The binder covers a surface of a ParB/Sulfiredoxin domain-containing protein from Actinomycetes that is made up of a helix, the loops on either side of it, and a neighbouring patch where the N-terminal segment meets the end of another helix. The binder is a three-helix minibinder of 74 residues. However plausible they look, all structures and binding effects here are computed, not measured.

Target sequence: MATTDPVHWLDEPEEHDYPAAADYLELLADPHTVTNLVRRLRAAPIVHKKAKDILRAAQLSLLPPDNPHVRADLAKILTGKALSPILLVQGDLTTGTPIQIADGYHRVCACYHADENIPIPTKLAALRDPAPSPDDDPADPESAQPDPGKQKKRKK

Starting binder: PEEEEAIVEEAADALMLVFLAHLGKTDEASRRMLREIALAELRERRENGEPFGPEAVVREFTEYSDDMRRELRQ

At the start, binder residues F19, L23, L34 and I37 gather around target L78, while binder E41, F61 and Y64 meet target T79. The end of binder helix 3 lies along the target's N-terminal segment. Each design is made from the running best and compared with it.

## Design 1: H22→L/R73→L

With H22→L/R73→L, the binder is predicted to bind more tightly, and both swaps are carried forward. In helix 1, H22 rests on target P6 and hydrogen-bonds to its backbone, whereas L22 only grazes target L78 and A114. The binder shifts, and its E41 gains a salt bridge to target K81. Position 73, in helix 3, has no lasting contact either way, so position 22 is the likelier cause, though neither swap is tested alone.

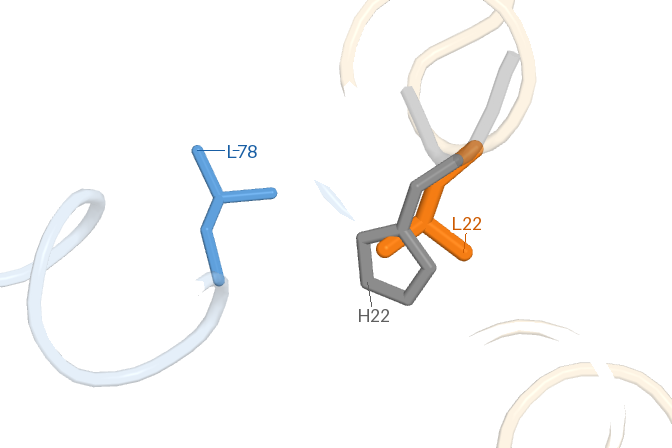
H22→L beside target L78, with the old binder laid onto the new pose, the old side chain gray, the new one orange and the target's residues blue. Throughout, dashed lines are the polar contacts of just the one model drawn; the description keeps to bonds found in a majority of the models.

## Design 2: L23→Y/F61→V

The L23→Y/F61→V design is predicted to bind much more weakly. In helix 1, L23 sits against target L78 and A114. Tyrosine leaves L78 and reaches target P6, V7, I77 and I118, hydrogen-bonding to the V7 backbone. V61, in helix 3, still meets target T79, but the pose moves and binder Y64 loses its hydrogen bond to the target I77 backbone. The added contacts may come at the expense of the overall fit.

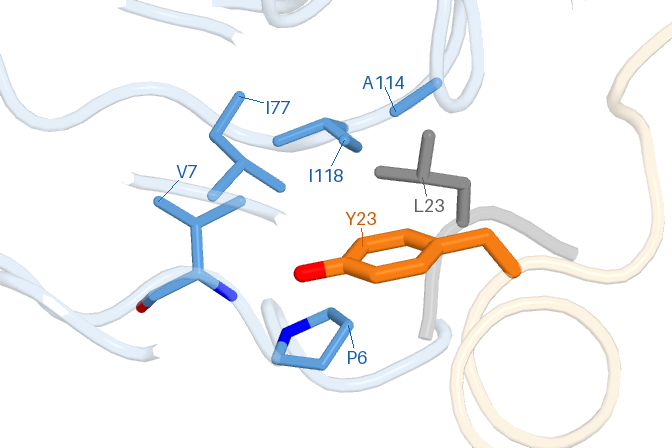
L23→Y among target P6, V7, I77, A114 and I118, with the old binder laid onto the new pose.

## Design 3: F19→L/F61→L

For F19→L/F61→L, the prediction is far weaker binding. Binder F19, in helix 1, normally lies on target L78, and binder F61 on target T79, but the variant cannot be placed reliably. Leucine is still hydrophobic, so the size or flat face of one or both rings probably matters.

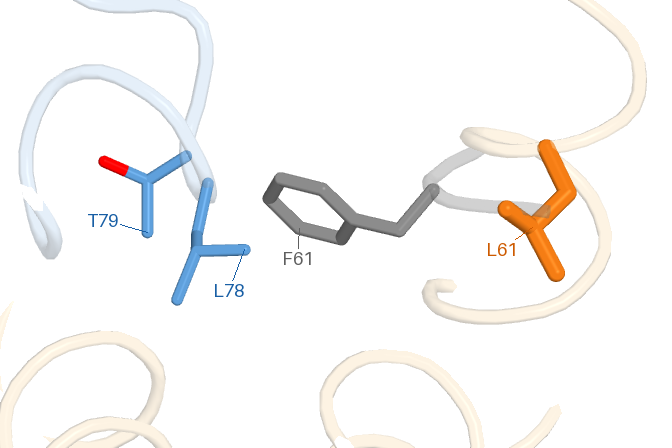
F61→L near target L78 and T79, with the variant laid onto the earlier pose.

## Design 4: F19→A/L22→V

Together, F19→A/L22→V greatly weaken predicted binding. Binder A19 still reaches target L78, and V22 settles on target P6. As the binder repositions, however, its L23 leaves target L78 and its E41 stops packing against target T79. Shrinking both helix 1 side chains may leave too little bulk around L78 of the target.

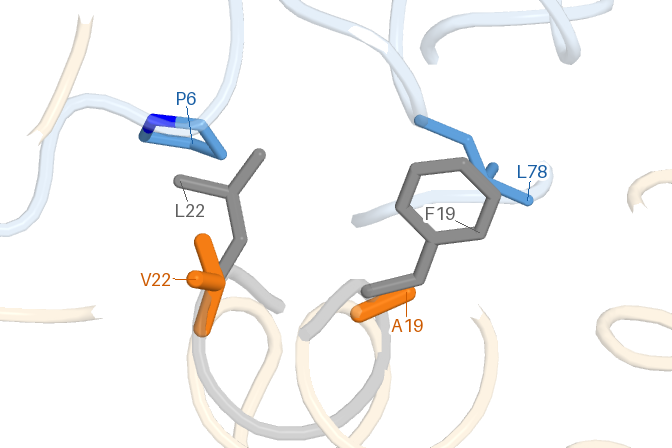
F19→A/L22→V with target P6 and L78, the old binder overlaid on the new pose.

## Design 5: I37→W/E41→D

A binder carrying I37→W/E41→D is predicted to bind far more weakly. In helix 2, I37 fits against target A75 and L78, while E41 touches target T79 and pairs with K81. No dependable pose emerges for the variant. Tryptophan could be too bulky, or aspartate too short for the salt bridge.

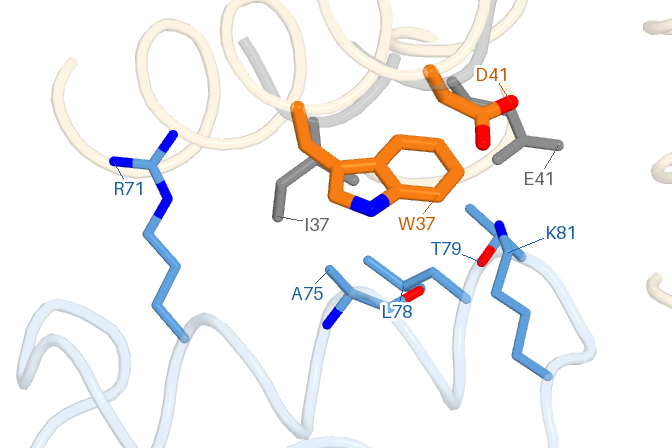
I37→W/E41→D laid onto the earlier pose, with target R71, A75, L78, T79 and K81.

## Design 6: M33→R/E71→V

M33→R/E71→V makes predicted binding much weaker. Binder M33, in helix 2, lies against target P65 and R71, and binder E71, in helix 3, against target T4 and P6. The variant's placement is uncertain. An arginine beside target R71 could be repelled, but the valine may also contribute.

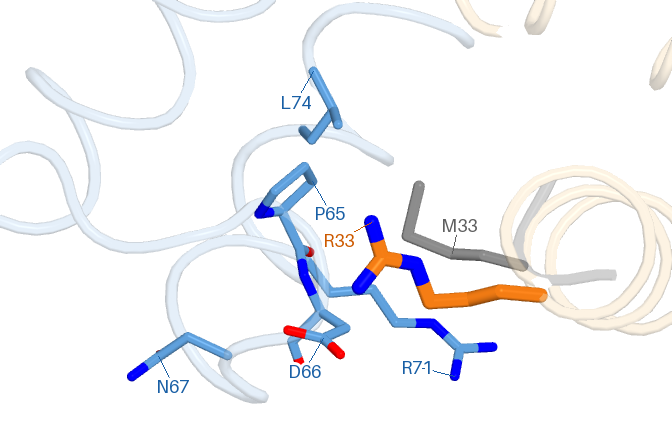
M33→R laid onto the earlier pose, near target P65, D66, N67, R71 and L74.

## Design 7: Y64→N

After the single swap Y64→N, the design is predicted to bind more weakly. From helix 3, the tyrosine contacts target H8 and G80 and hydrogen-bonds to the backbone of target I77. Asparagine holds none of these, and binder M68, E71 and L72 lose touch with target P6. Although it can form hydrogen bonds, asparagine apparently lacks the reach needed here.

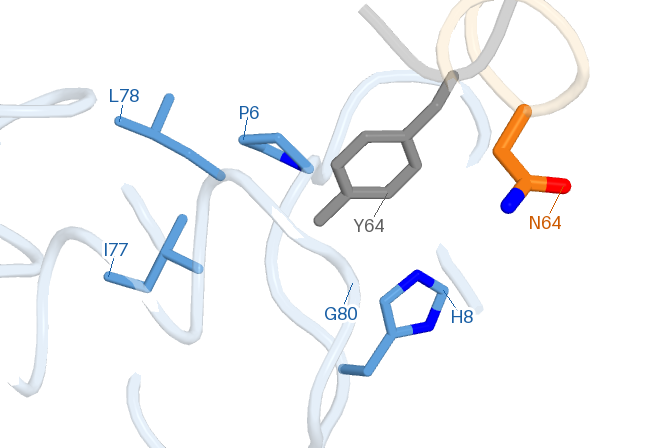
Y64→N with target P6, H8, I77, L78 and G80.

## Design 8: L34→V

L34→V is predicted to make the binder bind much more weakly. In helix 2, L34 only brushes target L78, and valine actually packs against it. Yet the pose changes, separating binder L23 from target L78, binder M33 from target R71 and binder E41 from target T79. Valine is shorter, β-branched and less suited to helices, so it may disturb how the binder presents these neighbours.

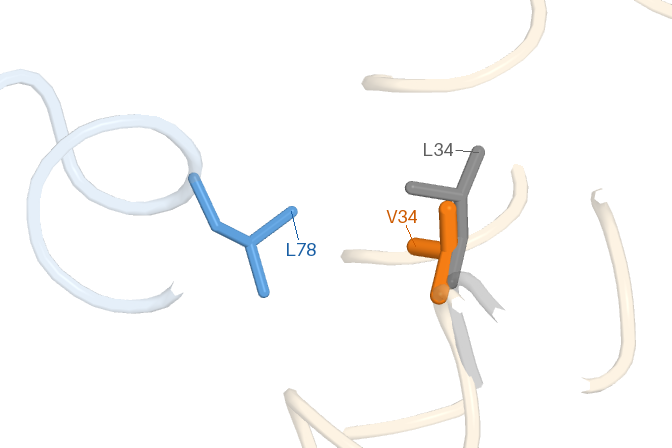
L34→V beside target L78, with the old binder laid onto the new pose.

## Design 9: L22→Y/Q74→R

The L22→Y/Q74→R design is predicted to bind more tightly and becomes the running best. Where binder L22 merely skims target L78 and A114, Y22 packs against L78. At the binder's C-terminus, Q74 has no stable contact and R74 lightly touches target T4. The larger ring plausibly covers the target's leucine better, although the two swaps are not separated.

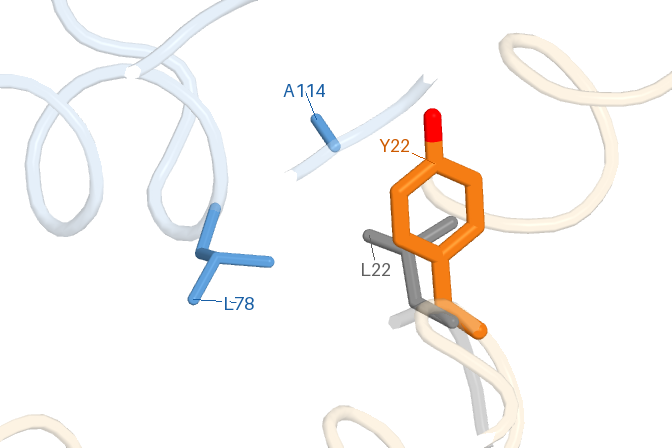
L22→Y with target L78 and A114.

## Design 10: F61→T

With F61→T alone, predicted binding is far weaker. The phenylalanine rests on target T79, whereas threonine keeps no hold on the target. The binder shifts, losing the hydrogen bond from its Y64 to target I77, along with contacts from its E71 to target P6 and its L72 to target D115. The ring seems to help seat helix 3 as a whole.

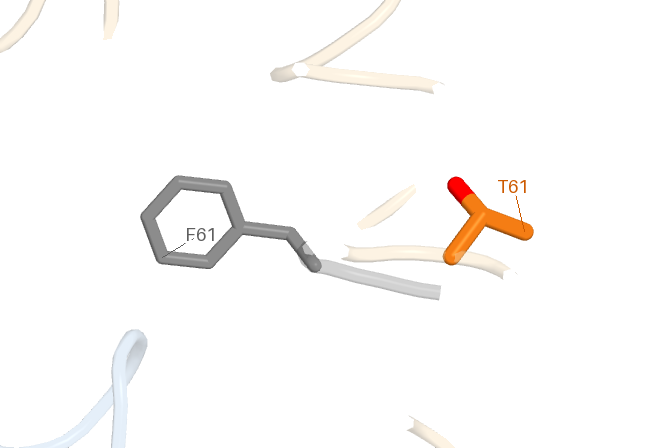
F61→T, with the old binder laid onto the new pose and no target residue near enough to draw.

## Design 11: S65→F

S65→F gives a design that is predicted to bind more tightly, and the swap is kept. Serine at this helix 3 position makes no persistent contact, but phenylalanine reaches target L78. The gain probably comes from burying more of that hydrophobic side chain while leaving the other contacts in place.

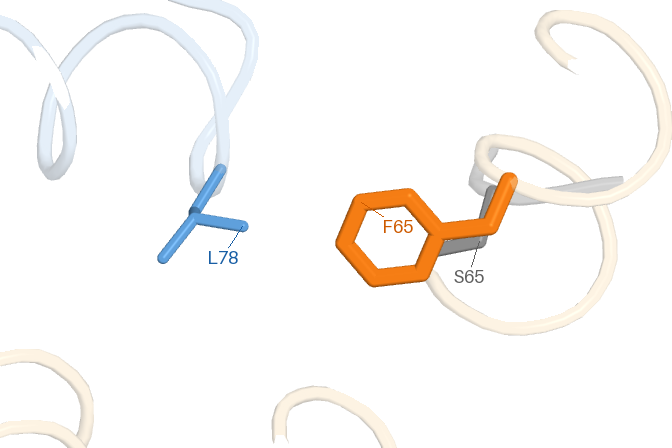
S65→F beside target L78.

## Design 12: L23→H/M68→W

Much weaker binding is predicted for L23→H/M68→W. Binder H23 meets target L78 as leucine does, and W68, in helix 3, adds target I77 and A114 to methionine's contact with P6. Meanwhile, binder Y22 comes off target L78 and binder E71 off target P6. A polar histidine may suit the hydrophobic cluster poorly, or the tryptophan may crowd its neighbours.

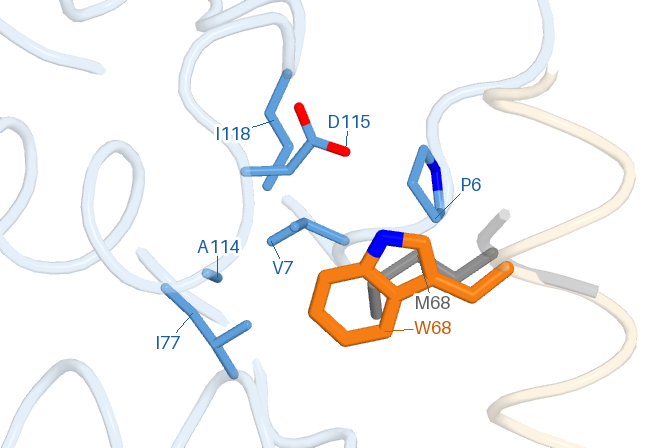
M68→W among target P6, V7, I77, A114, D115 and I118.

## Design 13: F61→L/L72→F

The F61→L/L72→F variant is predicted to bind far more weakly. Binder L61 retains the contact with target T79. Near the end of helix 3, F72 keeps leucine's contacts with target P6, D115 and I118 and adds P119. These contacts do not explain the drop, though it matches the other designs that replace binder F61.

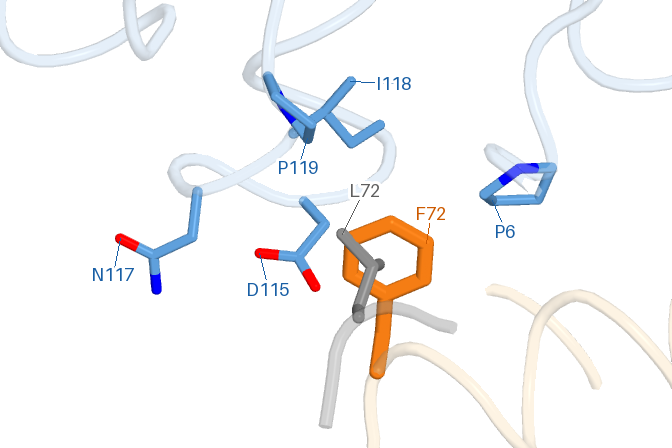
L72→F with target P6, D115, N117, I118 and P119.

## Design 14: P1→G/K25→R

P1→G/K25→R leaves predicted binding about the same, and neither swap is kept. Binder position 1 stays off the target. In the loop after helix 1, K25 has no steady partner and arginine only grazes target P65 and H113, apparently too lightly to matter.

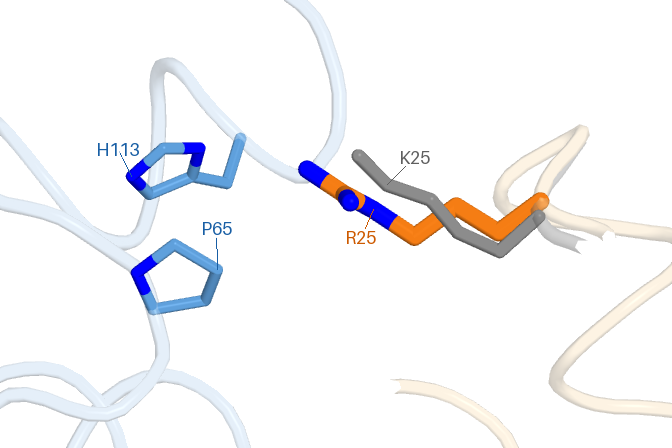
K25→R near target P65 and H113.

## Design 15: P1→G

On its own, P1→G is predicted to bind about as tightly as the running best, which stays in place. Neither proline nor glycine engages the target from the binder's N-terminus, so added flexibility there seems unimportant.

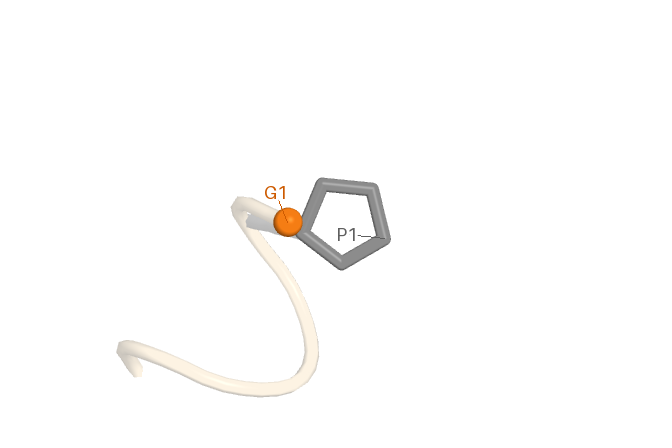
P1→G, with no target residue close enough to show.

## Design 16: K25→R/L73→R

Predicted binding is essentially unchanged by K25→R/L73→R, and the pair is not carried forward. Binder R25 again skims target P65 and H113, while position 73 makes no lasting contact as either residue. Restoring the starting arginine at no evident cost hints that position 73 contributes little in design 1.

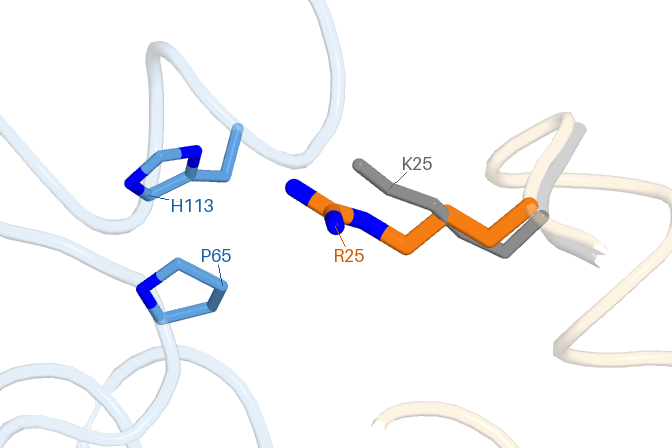
K25→R alongside target P65 and H113.

## Design 17: L23→V

With L23→V, the binder is predicted to bind more weakly. Leucine packs against target L78, but valine makes only glancing contact with target L78 and H113, and binder Y22 also loses its packing on L78. The shorter side chain probably cannot complete the hydrophobic cluster.

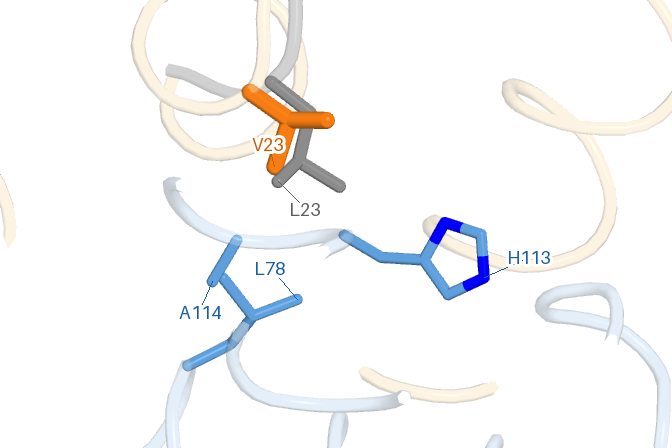
L23→V with target L78, H113 and A114.

## Design 18: M33→D/I37→D

M33→D/I37→D sharply weakens predicted binding. In the running best, binder M33 lies on target P65 and R71, and binder I37 on target A75. The variant has no trustworthy pose. Short, charged aspartates are costly to bury and poor helix formers, which likely outweighs any attraction to target R71.

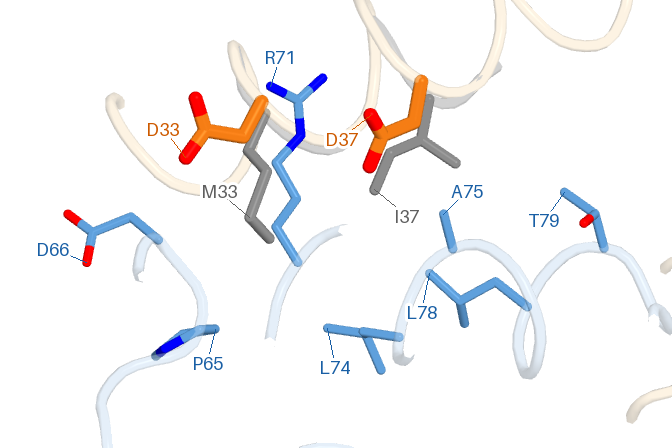
M33→D/I37→D laid onto the earlier pose, with target P65, D66, R71, L74, A75, L78 and T79.

## The overall best and what the predictions favor

Design 11 is the overall best. It differs from the start by H22→Y/S65→F/R73→L/Q74→R and is predicted to bind much more tightly, with a confidently modelled interface.

Final binder: PEEEEAIVEEAADALMLVFLAYLGKTDEASRRMLREIALAELRERRENGEPFGPEAVVREFTEYFDDMRRELLR

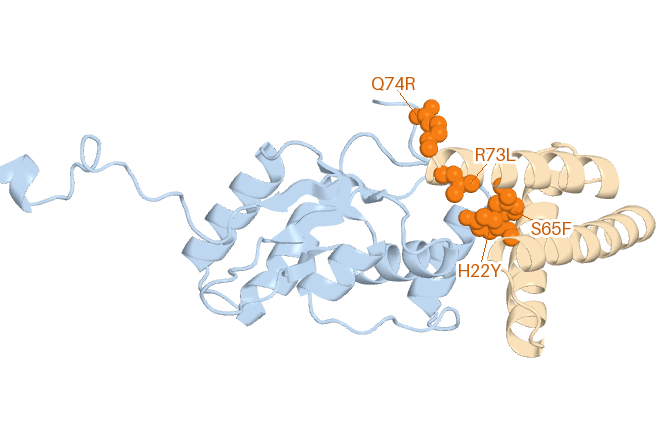
The final complex, with the target pale blue, the binder pale orange and side chains that differ from the start as orange spheres.

The predictions favor large hydrophobic side chains around target L78: aromatic rings at binder positions 19, 22 and 65, and leucine at 23. On helix 3, they favor F61 against target T79 and Y64 reaching the backbone of target I77. Single swaps support the choices at 23, 61, 64 and 65, as well as leucine at 34, which matters despite little direct contact. The evidence for 19 and 22 comes from paired swaps.

Around this core, the best model keeps binder M33 on target P65 and R71, binder I37 on target A75, and binder M68, E71 and L72 around target P6. Binder glutamates E41 and E44 form salt bridges with target K81.

The predictions argue against shrinking the aromatic residues, putting valine at binder position 23 or 34, or introducing charge at 33 and 37. Extra bulk helps at 65, where serine falls short of the target, but no design that enlarges the already packed positions 23, 37, 68 or 72 is favored, though each also carries another swap. Binder positions 1, 25 and 73 appear tolerant of the swaps tried.